Researcher: The site on this bacterial anti-sigma factor antagonist mixes nonpolar helical side chains with charged residues and a loop offering backbone hydrogen bonds. How does a nanobody cover the greasy parts while compensating polar groups for the water they lose?

The target is: MKITIENGKETVINLSGQLDTLTSIDLEKEITPILQGEAQTVVLNGAELTYISSAGLRLLLTLQKGMKSKGGSFRLKNIQNEIMEILNITGFSHILTIE

The starting nanobody is: QVQLQESGGGLVQPGGSLRLSCAASGFTSGELAMSWVRQAPGEGREWVSRIDTIIDRTYYADSVKGRFTIARDNVKNTLYLLMDSLKSDDTAVYYCARLVLLPGTNKYRYYWGQGTQVTVSS

The predicted pose of the binder on its target:
Amino acid sequence: MKITIENGKETVINLSGQLDTLTSIDLEKEITPILQGEAQTVVLNGAELTYISSAGLRLLLTLQKGMKSKGGSFRLKNIQNEIMEILNITGFSHILTIE
Amino acid sequence: QVQLQESGGGLVQPGGSLRLSCAASGFTSGELAMSWVRQAPGEGREWVSRIDTIIDRTYYADSVKGRFTIARDNVKNTLYLLMDSLKSDDTAVYYCARLVLLPGTNKYRYYWGQGTQVTVSS
């Protein structure tokens, strides 16, 4: 899995490939400084995200809770249909902004 | 071997209370939701209550809101349904279910228990 972070007015996390148990460890390392830093708006771009494990889903919750706790926002964009179905059935559509 | 076993059903008078339990074994990681579903004789299955396990959010059917409480014990791997103010309309077989993401896929499966009978009658 490839992770690209674009810092600017919004912090954009671009994911490419599979977010499984092992690659979730890599993503967690990238999001920790974002949550501890001054970023106020984070967007996860899932245009090339093809798979998400339950470990990956828990990182989405970590991002949502972490950004909310510091008064910021977190949203997803370009989520593929199969991933969107998982987000719907897991209840994430109730708590996330998905474009 | 994924197994779900309900218990705690029985005969109770209207206005009474019961606690249902659902013990789970053989599950790996990937659990997305836990549910109670009931089926009265000659009817289809009706969703009663649900926990979305990752976001930890609970839901109830309108017919049971304020009377039933869903809870879980992750250490014992057990799901509960606390039922108060029972009515004759609550008479059914109660099933627990688990929604699991199949490892390495974007697909999911429900696993079901065998059910426990709840009968509310004077």
């Amino acid at each position: 899995m490839k992770i690209t972070i674009e810092n600017g007015k919004e912090t954009v996390i671009n994911l490419s490939g599979q977010l499984d148990t092992l690659t979730s460890i890599d993503l967690e390392k990238e999001i920790t400084p974002i949550l501890q830093g001054e970023a106020q708006t984070v967007v996860l771009n899932g245009a090339e995200l093809t798979y998400i494990s339950s470990a990956g889903l828990r990182l989405l919750l970590t991002l949502q809770k972490g950004m909310k706790s510091k008064g910021g926002s977190f949203r997803l964009k370009n989520i593929q249909n199969e991933i969107m179905e998982i987000l719907n059935i897991t209840g994430f559509s109730h708590i996330l902004t998905i474009e | 071997q994924v197994q779900l076993q309900e218990s705690g059903g029985g005969l109770v008078q209207p206005g009474g209370s019961l606690r249902l339990s659902c013990a789970a074994s053989g599950f790996t990681s990937g659990e997305l939701a836990m549910s109670w579903v009931r089926q009265a004789p000659g009817e289809g299955r009706e969703w009663v209550s649900r926990i979305d396990t990752i976001i930890d959010r609970t839901y109830y059917a309108d017919s049971v809101k304020g009377r039933f409480t869903i809870a879980r014990d992750n250490v014992k791997n057990t799901l509960y349904l606390l039922m108060d103010s029972l009515k004759s309309d609550d008479t059914a077989v109660y099933y627990c279910a688990r929604l699991v993401l199949l490892p390495g896929t974007n697909k999911y499966r429900y696993y079901w228990g065998q059910g426990t009978q709840v009968t509310v009658s004077s």

Modeller: All structures and outcomes here are computed, not measured, and real binding may differ. Numbering runs sequentially along each chain, without an antibody scheme. Each candidate is compared with the template, the best design so far.

Researcher: What does p.Ile55Asp do in CDR2?

Modeller: It is predicted to weaken binding greatly. Binder Ile55 lies against target Gly91, Phe92 and Ile95, and with aspartate there is no reliable placement of the nanobody. Burying a charge on that nonpolar patch is probably costly.

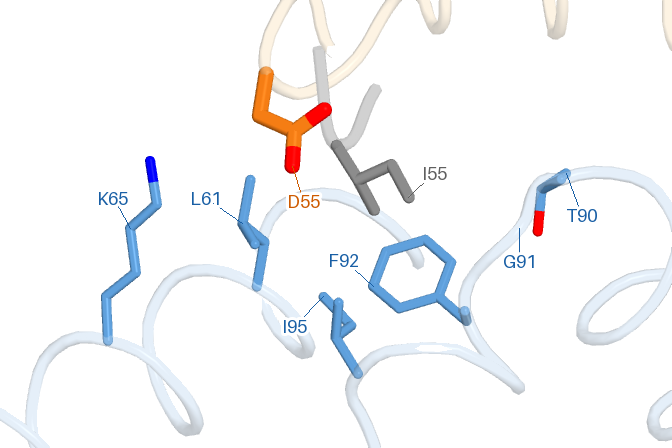
Mutation p.Ile55Asp is overlaid on the template's pose near target Gly91, Phe92 and Ile95, with the old side chain gray, the new orange and target residues blue. Throughout, dashed lines are the polar contacts of just the one model drawn; the text follows the consensus of the predictions, so the two can differ.

Researcher: And p.Ile54Met with p.Asn106Arg?

Modeller: That candidate ranks far worse. In the template, CDR2 Ile54 contacts target Leu57, Arg58 and Phe92, while CDR3 Asn106 hydrogen-bonds to target Glu82 and the Thr50 backbone. The new complex is too uncertain to interpret, and neither mutation can be blamed alone.

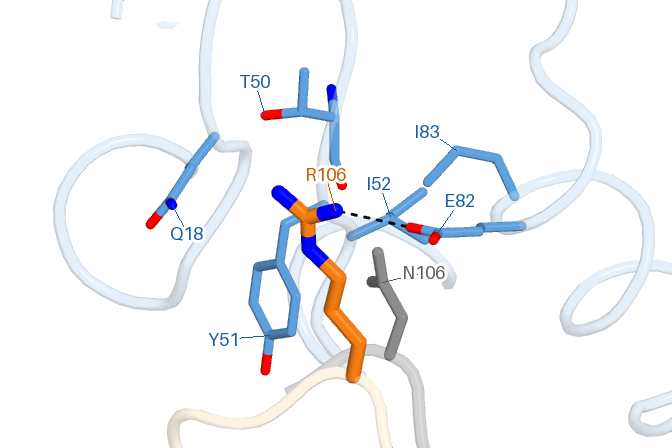
Mutation p.Asn106Arg is shown with target Thr50, Tyr51 and Glu82.

Researcher: What about p.Ile55Asn with p.Tyr108Ile?

Modeller: Predicted affinity falls sharply. CDR3 Tyr108 rests on target Glu85 and Ile89 and hydrogen-bonds to the glutamate, which isoleucine's side chain cannot do. Asparagine also makes binder position 55 polar. Either could matter, but no dependable binding geometry emerges.

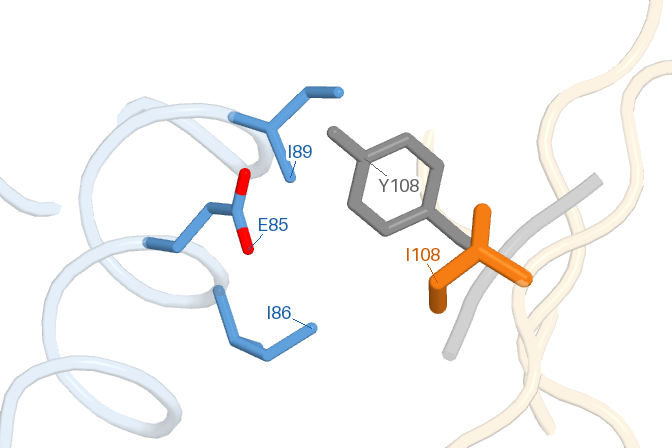
Mutation p.Tyr108Ile is overlaid on the template's pose beside target Glu85, Ile86 and Ile89.

Researcher: How does p.Arg57Pro with p.Asn106Arg fare?

Modeller: The calculation strongly disfavors it. CDR2 Arg57 originally leans on target His94, and the candidate's own contacts are uncertain. Proline might distort CDR2, while arginine may not reproduce the hydrogen bonds of binder Asn106.

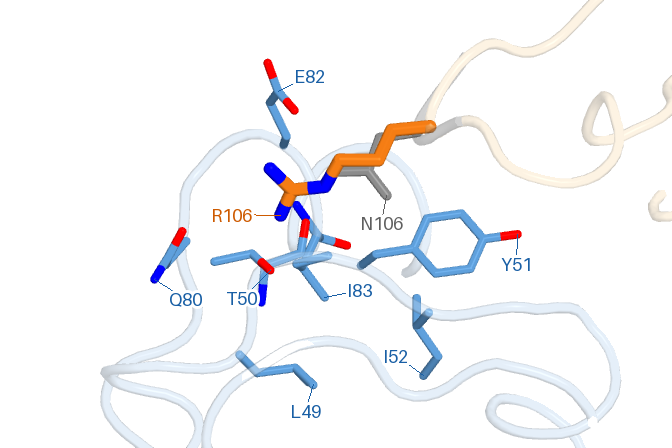
Mutation p.Asn106Arg is overlaid on the template's pose near target Thr50, Tyr51 and Glu82.

Researcher: And p.Thr105Arg with p.Asn106Arg, both in CDR3?

Modeller: This ranks worse, so the starting design remains the template. Binder Thr105 grazes target Tyr51, whereas Arg105 finds no lasting partner. Binder Arg106 lies against target Thr50 and Tyr51 without asparagine's hydrogen bonds, and the backbone bond from binder Gly104 to Tyr51 disappears. Arginine may be too long here, despite the nearby negative charge of target Glu82.

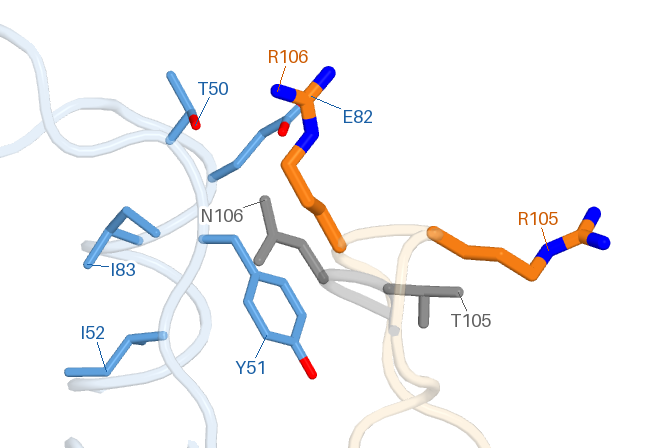
Mutations p.Thr105Arg and p.Asn106Arg appear with target Thr50, Tyr51 and Glu82.

Researcher: What follows from p.Gly30Asp with p.Thr105Lys?

Modeller: Predicted affinity rises, and both enter the template. In CDR1, Asp30 turns glycine's faint contact with target Ser54 into a hydrogen bond. Binder Lys105, like threonine, only brushes target Tyr51, while binder Leu101 gains contact with target Ile86. The carboxylate's new bond is a plausible cause, but neither mutation is isolated.

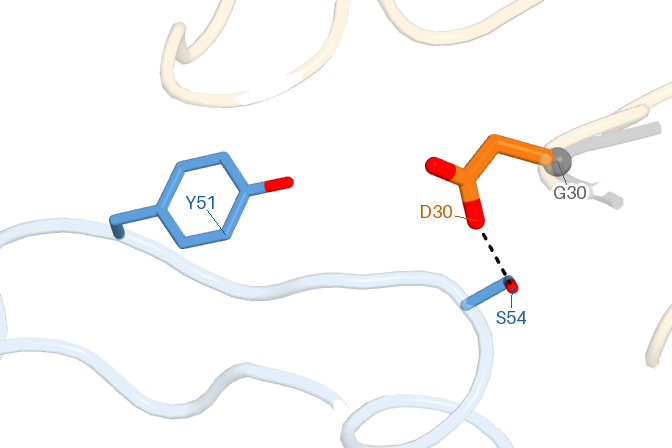
Mutation p.Gly30Asp is shown with target Tyr51 and Ser54.

Researcher: What about p.Arg109Lys in CDR3?

Modeller: The ranking is essentially unchanged, and the template keeps arginine. Neither positively charged side chain consistently reaches the target.

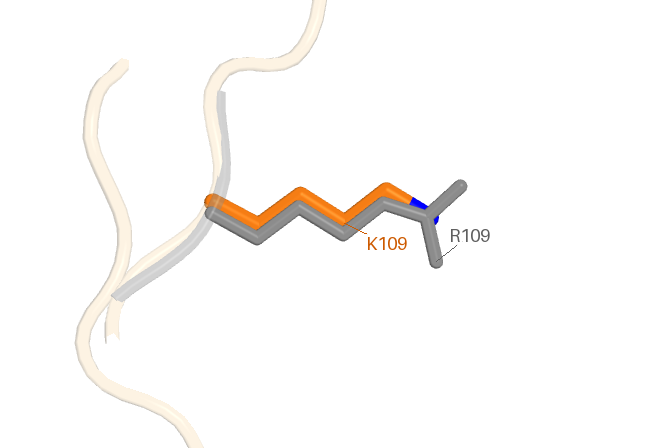
Mutation p.Arg109Lys has no target residue close enough to draw.

Researcher: And p.Thr53Ile in CDR2?

Modeller: It is favored by the calculation and carried forward. Both side chains merely skim target Arg58, so direct contacts do not explain the gain. Binder Asn106 adds a hydrogen bond to the target's Ile52 backbone, which may reflect an indirect adjustment.

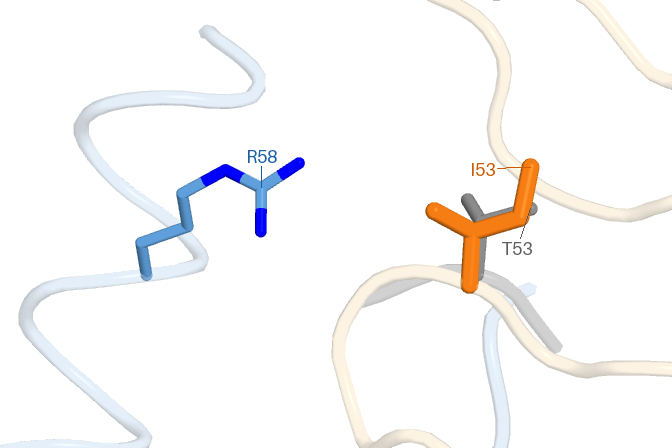
Mutation p.Thr53Ile appears beside target Arg58.

Researcher: How about p.Ile55Ser with p.Tyr108Ala?

Modeller: The pair is predicted to weaken binding substantially. Binder Ser55 only grazes target Leu61 and Ile95, and Ala108 scarcely reaches target Ile86, giving up tyrosine's packing and hydrogen bond. Binder Ile54 gains target Ser54, but binder Asp52 loses target Thr90. The smaller side chains probably leave nonpolar surface poorly covered.

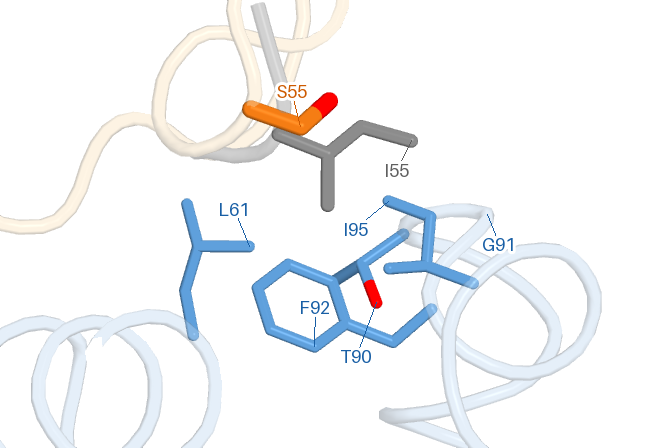
Mutation p.Ile55Ser is shown with target Leu61, Phe92 and Ile95.

Researcher: What do p.Leu32Ile and p.Asp52Leu do together?

Modeller: They are predicted to strengthen binding, and both join the template. CDR1 Ile32 keeps leucine's contact with target Thr90 and adds Ile89. CDR2 Leu52 meets Thr90 as aspartate does, but without a charge to strip of water. Together these may outweigh the loss of binder Arg50's hydrogen bond to the target's Ile89 backbone and of binder Leu101's contact with target Ser53.

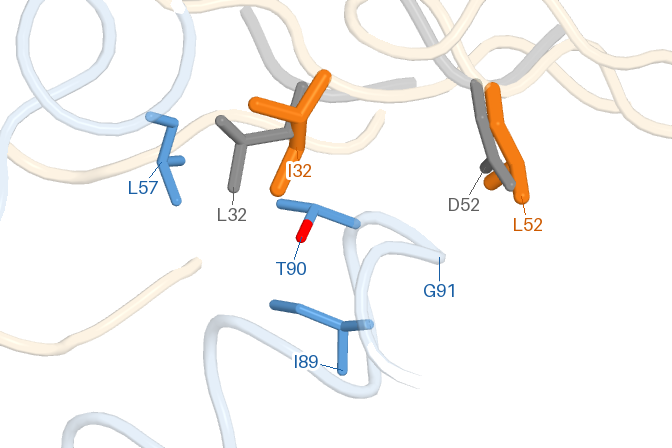
Mutations p.Leu32Ile and p.Asp52Leu appear with target Ile89 and Thr90.

Researcher: And p.Lys107Met in CDR3?

Modeller: Predicted affinity holds about steady, so lysine stays. Either residue has only glancing contact with target Ile86, which probably leaves little to gain from removing the charge.

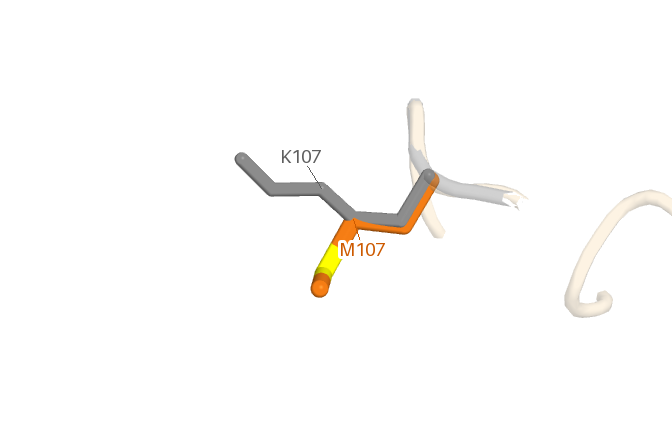
Mutation p.Lys107Met is shown with no target residue within drawing range.

Researcher: What does p.Asn106His do?

Modeller: It ranks worse. Histidine hydrogen-bonds to the backbone of target Thr50 and Tyr51 and extends its packing to Ile83, but loses asparagine's bond to target Glu82. The compact amide seems a better match for these polar groups than a ring that touches more surface.

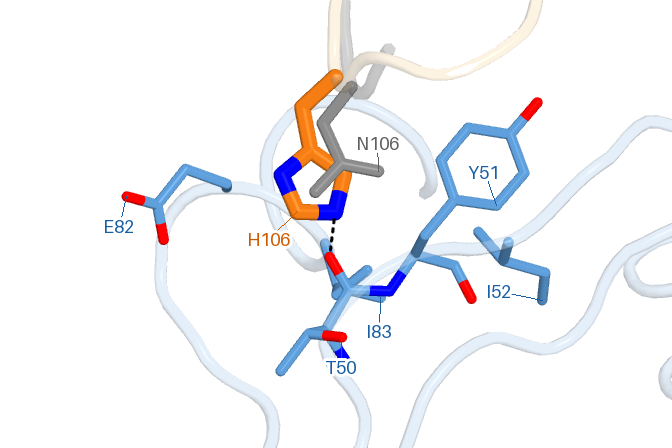
Mutation p.Asn106His appears with target Thr50, Tyr51, Glu82 and Ile83.

Researcher: How does p.Leu101Phe fare in CDR3?

Modeller: It ranks about level and is not adopted. The ring trades target Ile86 for Tyr51, Ser53 and Ser54, and the nanobody shifts. Among other changes, binder Asp30 gains a salt bridge to target Arg58, while binder Gly104 loses its bond to Tyr51. Gains and losses appear to cancel.

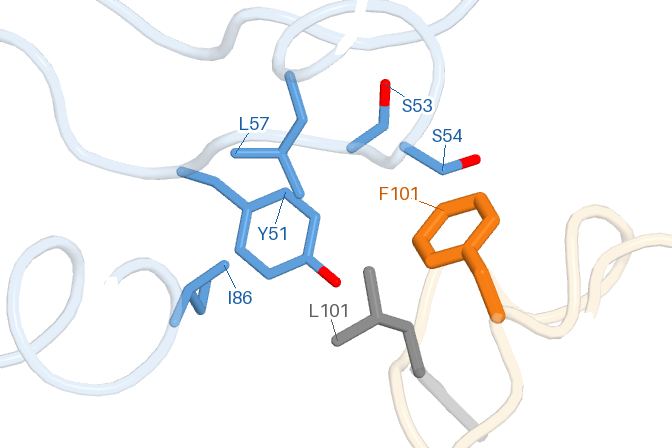
Mutation p.Leu101Phe is shown with target Tyr51, Ser53, Ser54 and Ile86.

Researcher: And p.Ser29Tyr with p.Ile32Gln in CDR1?

Modeller: The calculation has no clear preference, so the template stands. Binder Ser29 brushes target Ser54 and Arg58, whereas tyrosine finds no stable contact. Binder Gln32 keeps target Thr90 and exchanges packing against Ile89 for a hydrogen bond to Ser54, possibly an even trade.

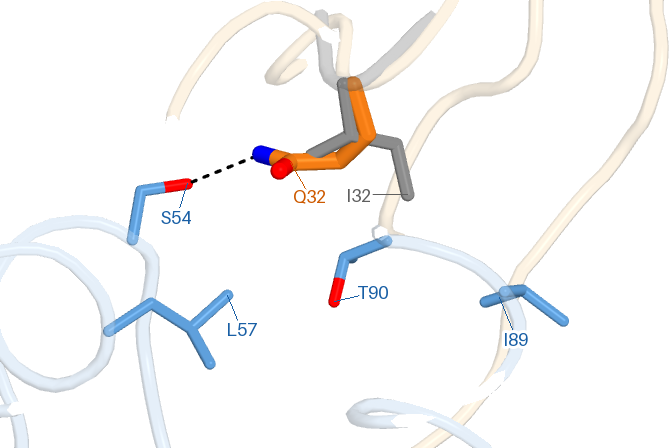
Mutation p.Ile32Gln appears with target Ser54, Ile89 and Thr90.

Researcher: What about p.Tyr108Thr?

Modeller: Predicted affinity hardly moves, and tyrosine is retained. Threonine loses the bond to target Glu85 and only skims Ile86 and Ile89. Binder Leu101 regains target Ser53, while binder Ile32 loses Ile89. Tyrosine's contacts thus look dispensable in this template.

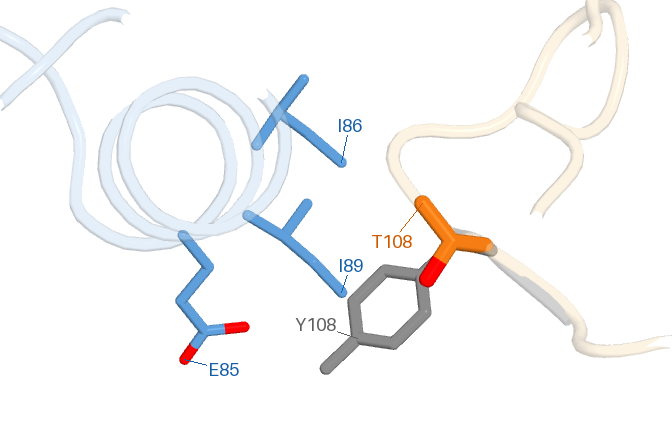
Mutation p.Tyr108Thr is shown with target Glu85, Ile86 and Ile89.

Researcher: And p.Ile55Leu with p.Tyr108Asn?

Modeller: This candidate is heavily disfavored by the calculation. Binder Leu55 keeps isoleucine's partners and adds target Leu61. Binder Asn108 contacts target Ile89 but not Glu85, and binder Asn106 loses its bond to target Glu82. That loss or leucine's different branching may contribute, but the contacts do not fully explain so large a drop.

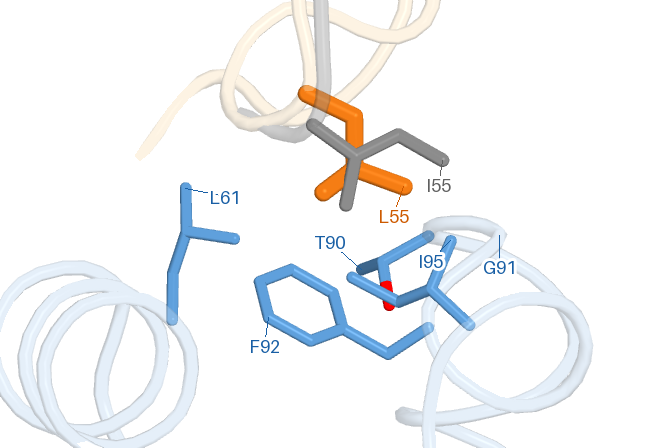
Mutation p.Ile55Leu appears with target Leu61, Gly91, Phe92 and Ile95.

Researcher: Which design ranks best overall?

Modeller: The one carrying p.Gly30Asp, p.Leu32Ile, p.Asp52Leu, p.Thr53Ile and p.Thr105Lys. It ranks far better than the start, with a confidently predicted interface.

Its sequence is: QVQLQESGGGLVQPGGSLRLSCAASGFTSDEIAMSWVRQAPGEGREWVSRILIIIDRTYYADSVKGRFTIARDNVKNTLYLLMDSLKSDDTAVYYCARLVLLPGKNKYRYYWGQGTQVTVSS

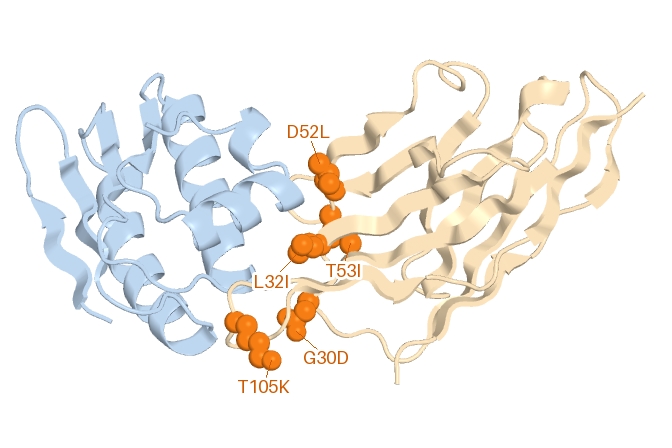
The whole final complex shows the target pale blue, the binder pale orange and the mutated side chains as orange spheres.

Researcher: What does this target want from a binder?

Modeller: The predictions favor nonpolar side chains against its helices: binder Ile32, Leu52 and Leu99 around target Ile89 and Thr90, and binder Ile54 and Ile55 around target Phe92. At the target's loop, they favor binder Gly104 bonding to Tyr51 and a compact Asn106 linking the Thr50 backbone to Glu82. Binder Ile53 is also preferred, as is Asp30 together with Lys105.

Binder positions 32, 101, 107, 108 and 109 tolerate at least some change. The predictions argue against arginine or histidine at 106 and against a negative charge at 55. Every candidate replacing Ile55 ranks far worse, although only aspartate is examined alone.